Edits to a 64-residue minibinder against an Activator of Hsp90 ATPase homologue 1/2-like C-terminal domain-containing protein

The target is an Activator of Hsp90 ATPase homologue 1/2-like C-terminal domain-containing protein from Propionibacteriaceae.

Target sequence: MPILNLATHDADRGTVAVRWRFDLDPEMVWTGLTDPVWLRRWLGTPLGGFAVGEPVGPGGTIRLDHGDGLVQTSVVRGCRLWRHLEVTWAFPGEPLSVVDVTLEPAGPIDAAARPFVADPVLAAAGEAAGATASGTDLTLSHLGVGAQAREYAIAWHTHLLYLAAALRASPMPLDRFWEVHERVARAYYR

Starting binder sequence: MGYQLTAEEIKEYNELHDFGLSIDDDEELKKEFKKRYKEIRKKYKNATGIAINTLERFVEYKLK

Backbone model:
Amino acid sequence: MPILNLATHDADRGTVAVRWRFDLDPEMVWTGLTDPVWLRRWLGTPLGGFAVGEPVGPGGTIRLDHGDGLVQTSVVRGCRLWRHLEVTWAFPGEPLSVVDVTLEPAGPIDAAARPFVADPVLAAAGEAAGATASGTDLTLSHLGVGAQAREYAIAWHTHLLYLAAALRASPMPLDRFWEVHERVARAYYR
Amino acid sequence: MGYQLTAEEIKEYNELHDFGLSIDDDEELKKEFKKRYKEIRKKYKNATGIAINTLERFVEYKLK
Repeated sequence: MPILNLATHDADRGTVAVRWRFDLDPEMVWTGLTDPVWLRRWLGTPLGGFAVGEPVGPGGTIRLDHGDGLVQTSVVRGCRLWRHLEVTWAFPGEPLSVVDVTLEPAGPIDAAARPFVADPVLAAAGEAAGATASGTDLTLSHLGVGAQAREYAIAWHTHLLYLAAALRASPMPLDRFWEVHERVARAYYR
Repeated sequence: MGYQLTAEEIKEYNELHDFGLSIDDDEELKKEFKKRYKEIRKKYKNATGIAINTLERFVEYKLK
């Protein structure tokens, strides 16, 4: 069973899995995943595809600039409003992979609590906030990442910290991303 | 199209990343880290992908 708010990875299977709890309704979490204004706060700058006003549905596309022209492309493979989003995932030079995201009401806490790591950068990012009894559980699976699974686990953990901060109306500065990323890697993914 | 890394090349990058995570403000170790990074980047100068880009950004941050 995955530990809440911790990504797991398996380089032999080429997989990343994370279960992340937000103290928010699924509609708000969904907005964070799909709205271009929100996407730029935690994942990347939209360049095209399902921009403001375009519906998210099968065959829809998005292109995100992850910095310095590193453009990631996704095609929507499946979509159930407020419940499920499955997209392809492609950076230049990588095999095509698939990201599957499911939103469900917060369930019982079935996994051991994540180890506490005292780090002021991570505490400011919300790492000290434990699991709440209510809200929405996001389950993310990233399949087909091959030997890059650990790199993607660190990246998803860091991005989800950014998403959580943005959704609580306190977005973290994007120019601190690599500092947070290093602290996440040191704490949980060595 | 970009250059796809082999599993061995990814392992090499992961080992360098781990080395970078283990060093702090030790100037001798920072010099060694920078040297190893330059050697790997020269060896794989046409490689692309998230592992390469992440390592590049990590090196920039770490060696500030």

All structures and effects below were computed, not measured: each effect rests on the interface score that a structure prediction model gave the complex.

The first mutant carried Leu21→Ala/Ile50→Thr/Lys62→Asn. In the starting design, Leu21, on the binder's first helix, lay against the target's Glu182, Ala185 and Arg186, and its backbone hydrogen-bonded to Arg186. Ile50, on the third helix, rested on the target's Gln148 and Tyr152, with a backbone hydrogen bond to Glu94. Lys62, near the end of that helix, formed a salt bridge with the target's Glu182, although the target's Arg186, also positive, was close by. Together the edits were predicted to destabilize the complex, so the starting design remained the running best. The model gave no reliable placement for this mutant, so its contacts cannot be read. A fair inference is that two nonpolar side chains and one charge were cut back at once, but the trial cannot say which loss mattered most.

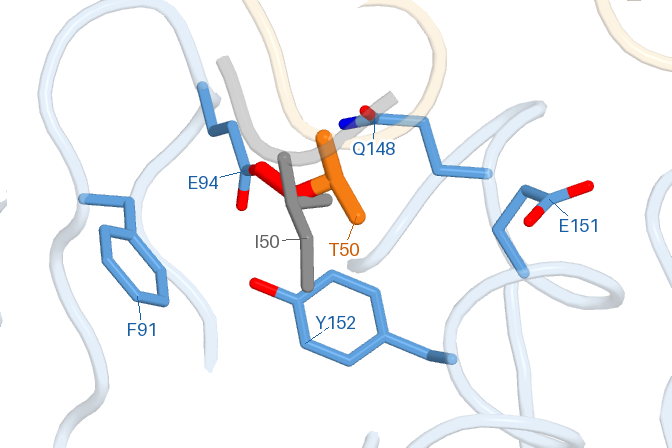
Ile50→Thr on the binder, with the old side chain in gray, the new one in orange and the target's Phe91, Glu94, Gln148, Glu151 and Tyr152 in blue. In every panel, a dashed line is a polar contact in that particular model; the description keeps to bonds found in a majority of the models.

The next mutant combined Asn53→Tyr/Phe58→Met, both on the third helix. Asn53 had touched the target's Leu70, and Phe58 had rested on the target's Glu182. Predicted affinity rose by a large margin, and this mutant became the running best. Tyr53 now lay against the target's Gly67, Leu70 and Trp178, and its side chain hydrogen-bonded to the backbone of His66 and Gly67. Met58 made only slight contact with Glu182. The contacts suggest that Tyr53 helped, since it offers both a broad aromatic ring and a polar hydroxyl, but the two edits were not tested apart.

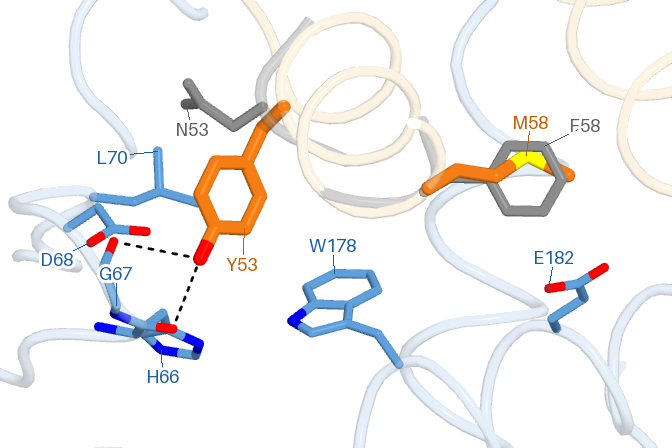
Asn53→Tyr and Phe58→Met on the binder, beside the target's His66, Gly67, Asp68, Leu70, Trp178 and Glu182.

Leu21→Tyr followed as a single edit. In the running best, Leu21 touched the target's Glu182, Ala185 and Arg190, and its backbone bonded to Arg186. By the score this mutant was far inferior, and the running best stood. Tyr21 kept the backbone bond, hydrogen-bonded to the target's Glu151, and packed against Ile154, His181 and Ala185, but contact with Glu182 and Arg190 was gone. Tyrosine is larger and more polar than leucine, so it probably fitted this spot less well, even with a new hydrogen bond.

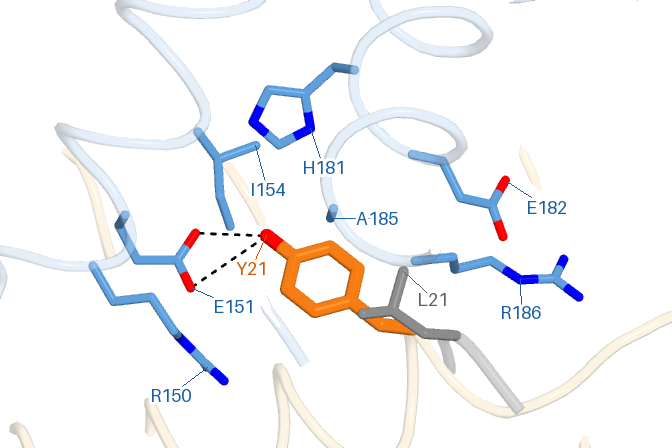
Leu21→Tyr on the binder, beside the target's Arg150, Glu151, Ile154, His181, Glu182, Ala185 and Arg186.

Another single edit, His17→Phe, changed the middle of the first helix, where His17 had hydrogen-bonded to the target's Glu151. The edit was predicted to stabilize the complex, and it was carried forward. Phe17 no longer bonded to Glu151 and instead packed against the target's His181 and Ala185. The likely reason is that a nonpolar aromatic ring suits this surface better than the more polar histidine.

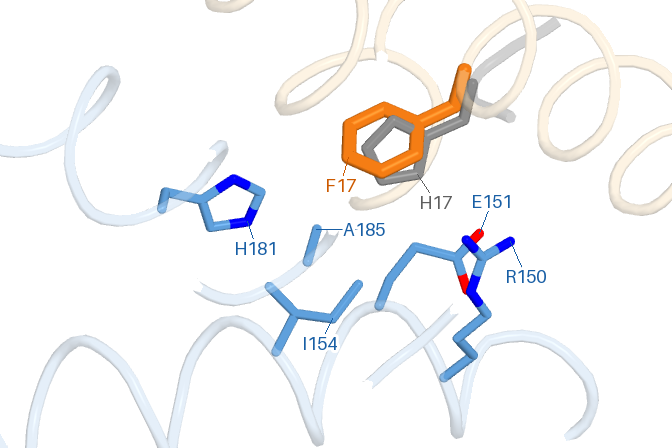
His17→Phe on the binder, beside the target's Arg150, Glu151, Ile154, His181 and Ala185.

Ile50→Phe/Ile52→Lys/Met58→Phe came next, all on the third helix. Ile50 lay on the target's Gln148 and Tyr152, with backbone hydrogen bonds to Glu94 and Gln148. Ile52 had no lasting contact with the target, and Met58 touched Glu182. Predicted affinity rose again, and the mutant became the running best. Phe50 kept both backbone bonds and packed against the target's Phe91, Glu151, Tyr152 and Ala155. Lys52 still met nothing on the target, and Phe58, the starting residue restored, rested on Glu182. The larger ring at position 50 is the most visible change at the interface, though the edits were not separated.

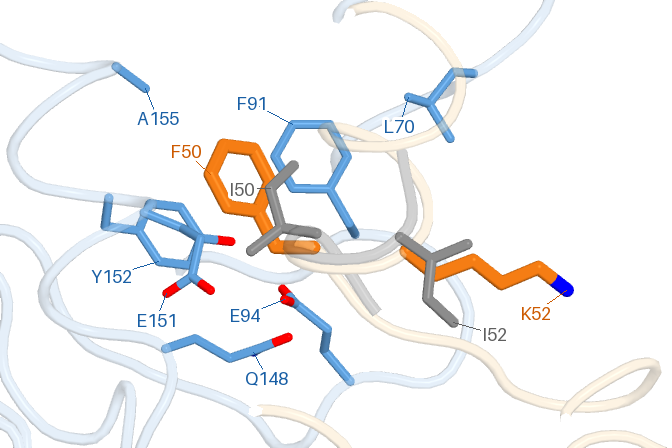
Ile50→Phe and Ile52→Lys on the binder, beside the target's Leu70, Phe91, Glu94, Gln148, Glu151, Tyr152 and Ala155.

In the next mutant, Thr54→Gln/Phe58→Leu, the old residues were neighbors one helical turn apart: Thr54 touched the target's Trp178, and Phe58 touched Glu182. The pair was predicted to destabilize the complex strongly, and the running best was kept. Gln54 moved its contact to the target's His181, and Leu58 had no lasting contact at all. Losing the aromatic ring at position 58 may explain part of the fall, but the share of each edit is unknown.

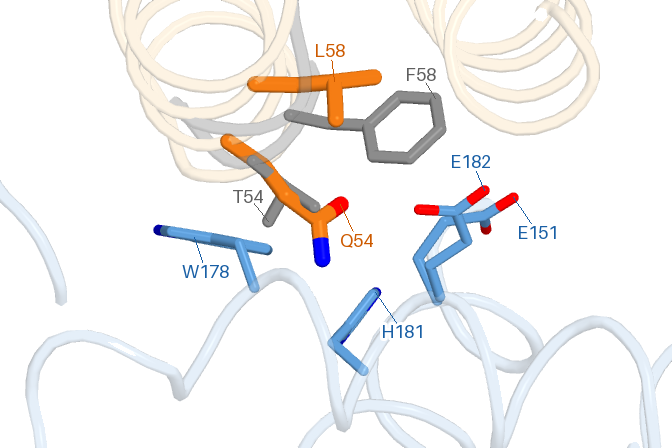
Thr54→Gln and Phe58→Leu on the binder, beside the target's Glu151, Trp178, His181 and Glu182.

Thr54→Met/Arg57→Asn tested position 54 again with a different partner. Thr54 touched Trp178, while the side chain of Arg57 hydrogen-bonded to the backbone of the target's His66 and Gly67 and lay against Leu70 and Trp178. This mutant was much inferior by the score and was set aside. Met54 reached both Trp178 and His181, but Asn57 kept only Trp178. Asparagine is shorter than arginine, which probably cost the bonds to His66 and Gly67. Binder residues Thr48 and Tyr53 also lost contacts with the target's Gly93 and Phe91.

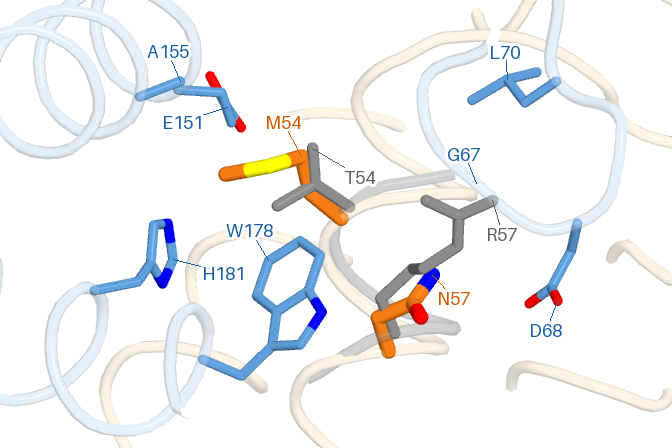
Arg57→Asn and Thr54→Met on the binder, beside the target's Gly67, Asp68, Leu70, Glu151, Ala155, Trp178 and His181.

Ala7→Met/Phe50→Tyr/Tyr53→Gln spanned two helices. Ala7, on the first, only grazed the target's Ala147. Phe50 had the contacts described above, and Tyr53 now lay on the target's Leu70, Phe91 and Pro92, with its side chain hydrogen-bonded to the backbone of Pro92. Predicted affinity fell sharply, and the running best was unchanged. Met7 packed more fully on Ala147, but Tyr50 lost Ala155 and the backbone bond to Gln148, and Gln53 kept only Leu70. Removing the ring at position 53 is a plausible cause, although Phe50→Tyr may have contributed.

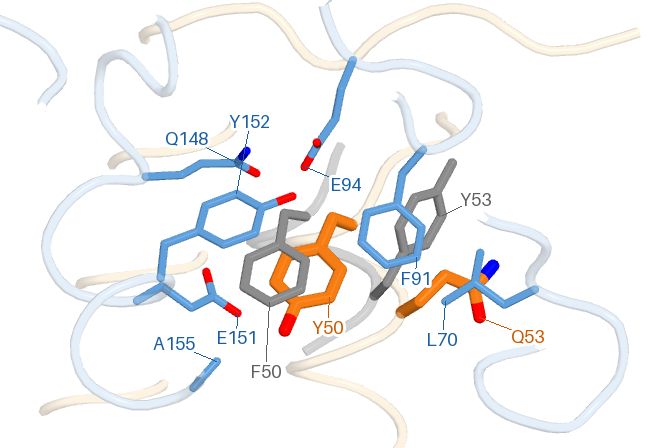
Phe50→Tyr and Tyr53→Gln on the binder, beside the target's Leu70, Phe91, Glu94, Gln148, Glu151, Tyr152 and Ala155.

Phe58→Arg stood alone. Phe58 still rested on the target's Glu182, a negative residue that might seem to invite a positive partner. The edit was nevertheless predicted to destabilize the complex by a wide margin, and it was not kept. Arg58 touched Trp178, His181 and Glu182, more residues than phenylalanine had. The local contacts therefore do not explain the fall. Elsewhere, the salt bridge between the binder's Asp24 and the target's Arg186 disappeared, as did contacts made by Thr48 and Tyr53.

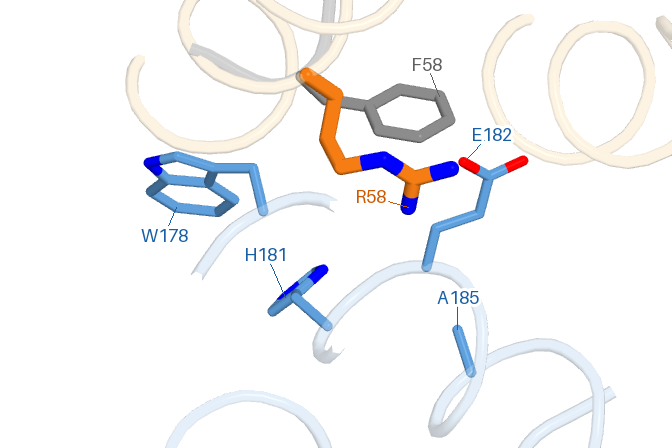
Phe58→Arg on the binder, beside the target's Trp178, His181, Glu182 and Ala185.

Leu21→Met/Lys62→Arg was a conservative pair. Leu21 touched the target's Glu182, Ala185 and Arg186 and kept its backbone bond to Arg186; Lys62 packed on Glu182 and formed a salt bridge with it. The mutant scored far below the running best, which stayed in place. Met21 lost Glu182 but kept its other contacts, and Arg62 kept the salt bridge without the packing. These local changes look too small to account for so large a predicted effect, and the cause remains unclear.

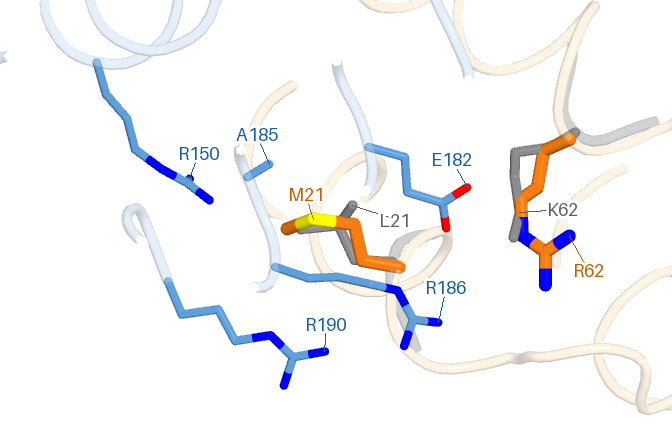
Leu21→Met and Lys62→Arg on the binder, beside the target's Arg150, Glu182, Ala185, Arg186 and Arg190.

Asn14→Phe/Gly20→Arg altered the first helix. Asn14 hydrogen-bonded to the target's Glu151, and Gly20 lay at the edge of the interface, just grazing Glu182. Together they brought a large drop in predicted affinity, and neither was carried forward. Phe14 packed on the target's Arg150 and Glu151, and Arg20 only brushed Arg186. Phenylalanine cannot replace asparagine's side-chain hydrogen bond, which may be part of the cause.

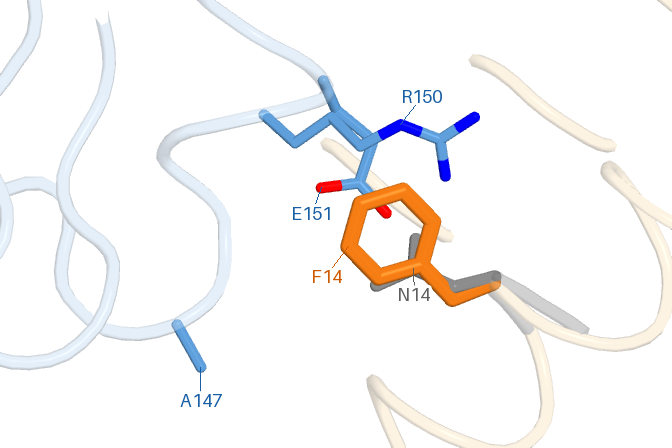
Asn14→Phe on the binder, beside the target's Ala147, Arg150 and Glu151.

Phe50→Lys, a single edit, replaced the ring that packed against the target's Phe91, Glu151, Tyr152 and Ala155. It was predicted to destabilize the complex, and the running best held. Lys50 still touched Phe91 and Tyr152 and kept the backbone bond to Glu94, but it lost Glu151, Ala155 and the backbone bond to Gln148. A charged, flexible chain is probably a poor substitute for an aromatic ring here.

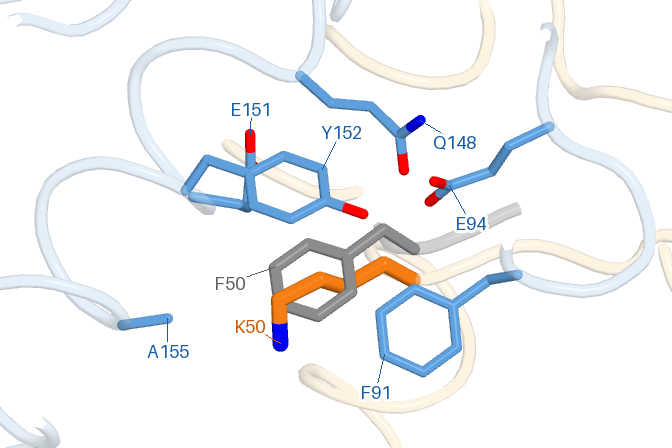
Phe50→Lys on the binder, beside the target's Phe91, Glu94, Gln148, Glu151, Tyr152 and Ala155.

Gln4→Asp/Ala51→Val/Phe58→Leu came as a set. Gln4, in the loop at the start of the chain, touched the target's Pro95. Ala51 lay on Gln148 and Glu151, with a backbone hydrogen bond to Gln148, and Phe58 rested on Glu182. The set was far inferior by the score and was dropped. No trustworthy placement was predicted, so there are no new contacts to compare and no way to divide the blame.

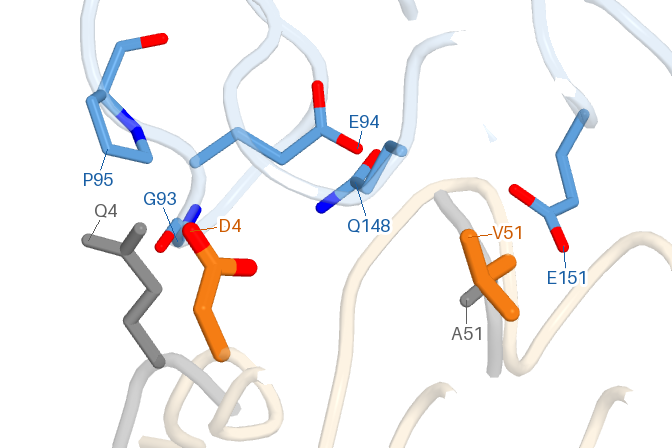
Ala51→Val and Gln4→Asp on the binder, beside the target's Gly93, Glu94, Pro95, Gln148 and Glu151.

Gln4→Pro/Glu8→Asp/Thr54→Tyr changed the same loop residue, a first-helix residue with no lasting target contact, and the threonine that touched Trp178. This mutant was superior by the score and became the running best. Pro4 only skimmed the target's Gly93 and Pro95, and Asp8 still met nothing. Tyr54 packed against the target's Ala155, Phe177, Trp178 and His181 and hydrogen-bonded to His159. Arg57 gave up its bonds to the backbone of His66 and Gly67. Tyr54 is the likeliest source of the gain, because its ring and hydroxyl both found partners, but it was not tested alone.

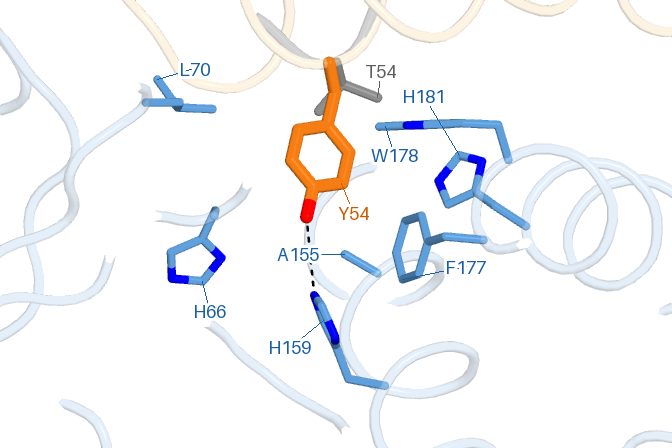
Thr54→Tyr on the binder, beside the target's His66, Leu70, Ala155, His159, Phe177, Trp178 and His181.

Thr48→Arg affected the loop before the third helix, where Thr48 lay on the target's Gly93 and its side chain hydrogen-bonded to the backbone of that residue. The score hardly moved, so the running best was retained. Arg48 kept the packing on Gly93 but not the hydrogen bond, and the binder's Asn14 added contact with the target's Glu151. The lost bond was perhaps offset by these other contacts.

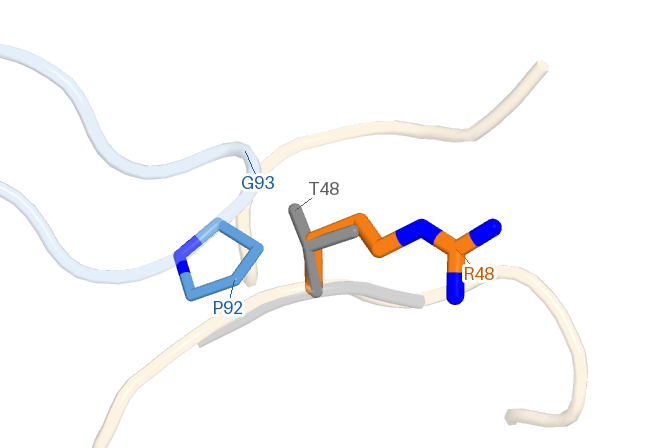
Thr48→Arg on the binder, beside the target's Pro92 and Gly93.

The overall best was therefore the mutant that introduced Gln4→Pro/Glu8→Asp/Thr54→Tyr, on top of the earlier His17→Phe, Ile50→Phe, Ile52→Lys and Asn53→Tyr. Position 58 ended as phenylalanine, as it began. Its predicted affinity was far above that of the starting design.

Final binder sequence: MGYPLTADEIKEYNELFDFGLSIDDDEELKKEFKKRYKEIRKKYKNATGFAKYYLERFVEYKLK

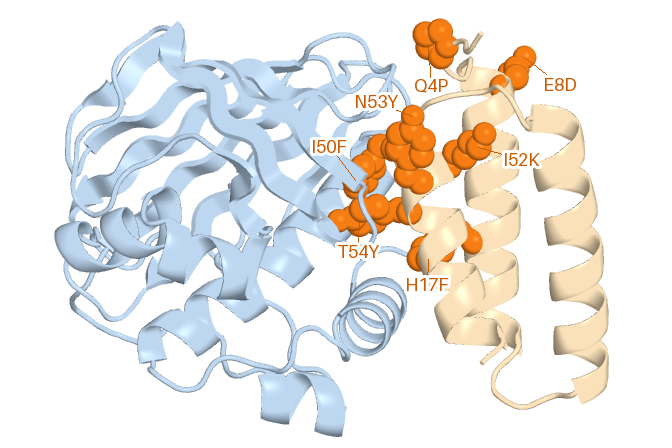
The whole final complex, with the target in pale blue, the binder in pale orange and the side chains that differ from the start shown as orange spheres.

What the predictions favor is an aromatic face on the binder's third helix, supported by the first. Position 50 wants phenylalanine against the target's Phe91, Tyr152 and Ala155: lysine alone did worse, and threonine and tyrosine appeared only in losing sets. Tyrosine is favored at position 53, near Leu70, Phe91 and Pro92, and at position 54, near Trp178, His181 and His159, though both arrived with other edits. Position 58 is best left as phenylalanine, since arginine alone did much worse and leucine was in two losing sets.

On the first helix, position 17 favors phenylalanine over histidine, against His181 and Ala185. Position 21 favors leucine near Glu182, Ala185 and Arg186: tyrosine alone did much worse, and alanine and methionine fell in company. Keeping Asn14, Ala51, Arg57 and Lys62 is the cautious choice, because every set that changed one of them lost, though none was tested alone. Asp18 and Asp24 pair with the target's Arg150 and Arg186 and were never varied. Position 48 seems tolerant. The main things to avoid are a charged chain in place of the rings at 50 and 58, and the assumption that more contacts, or a new hydrogen bond, must mean a better predicted complex.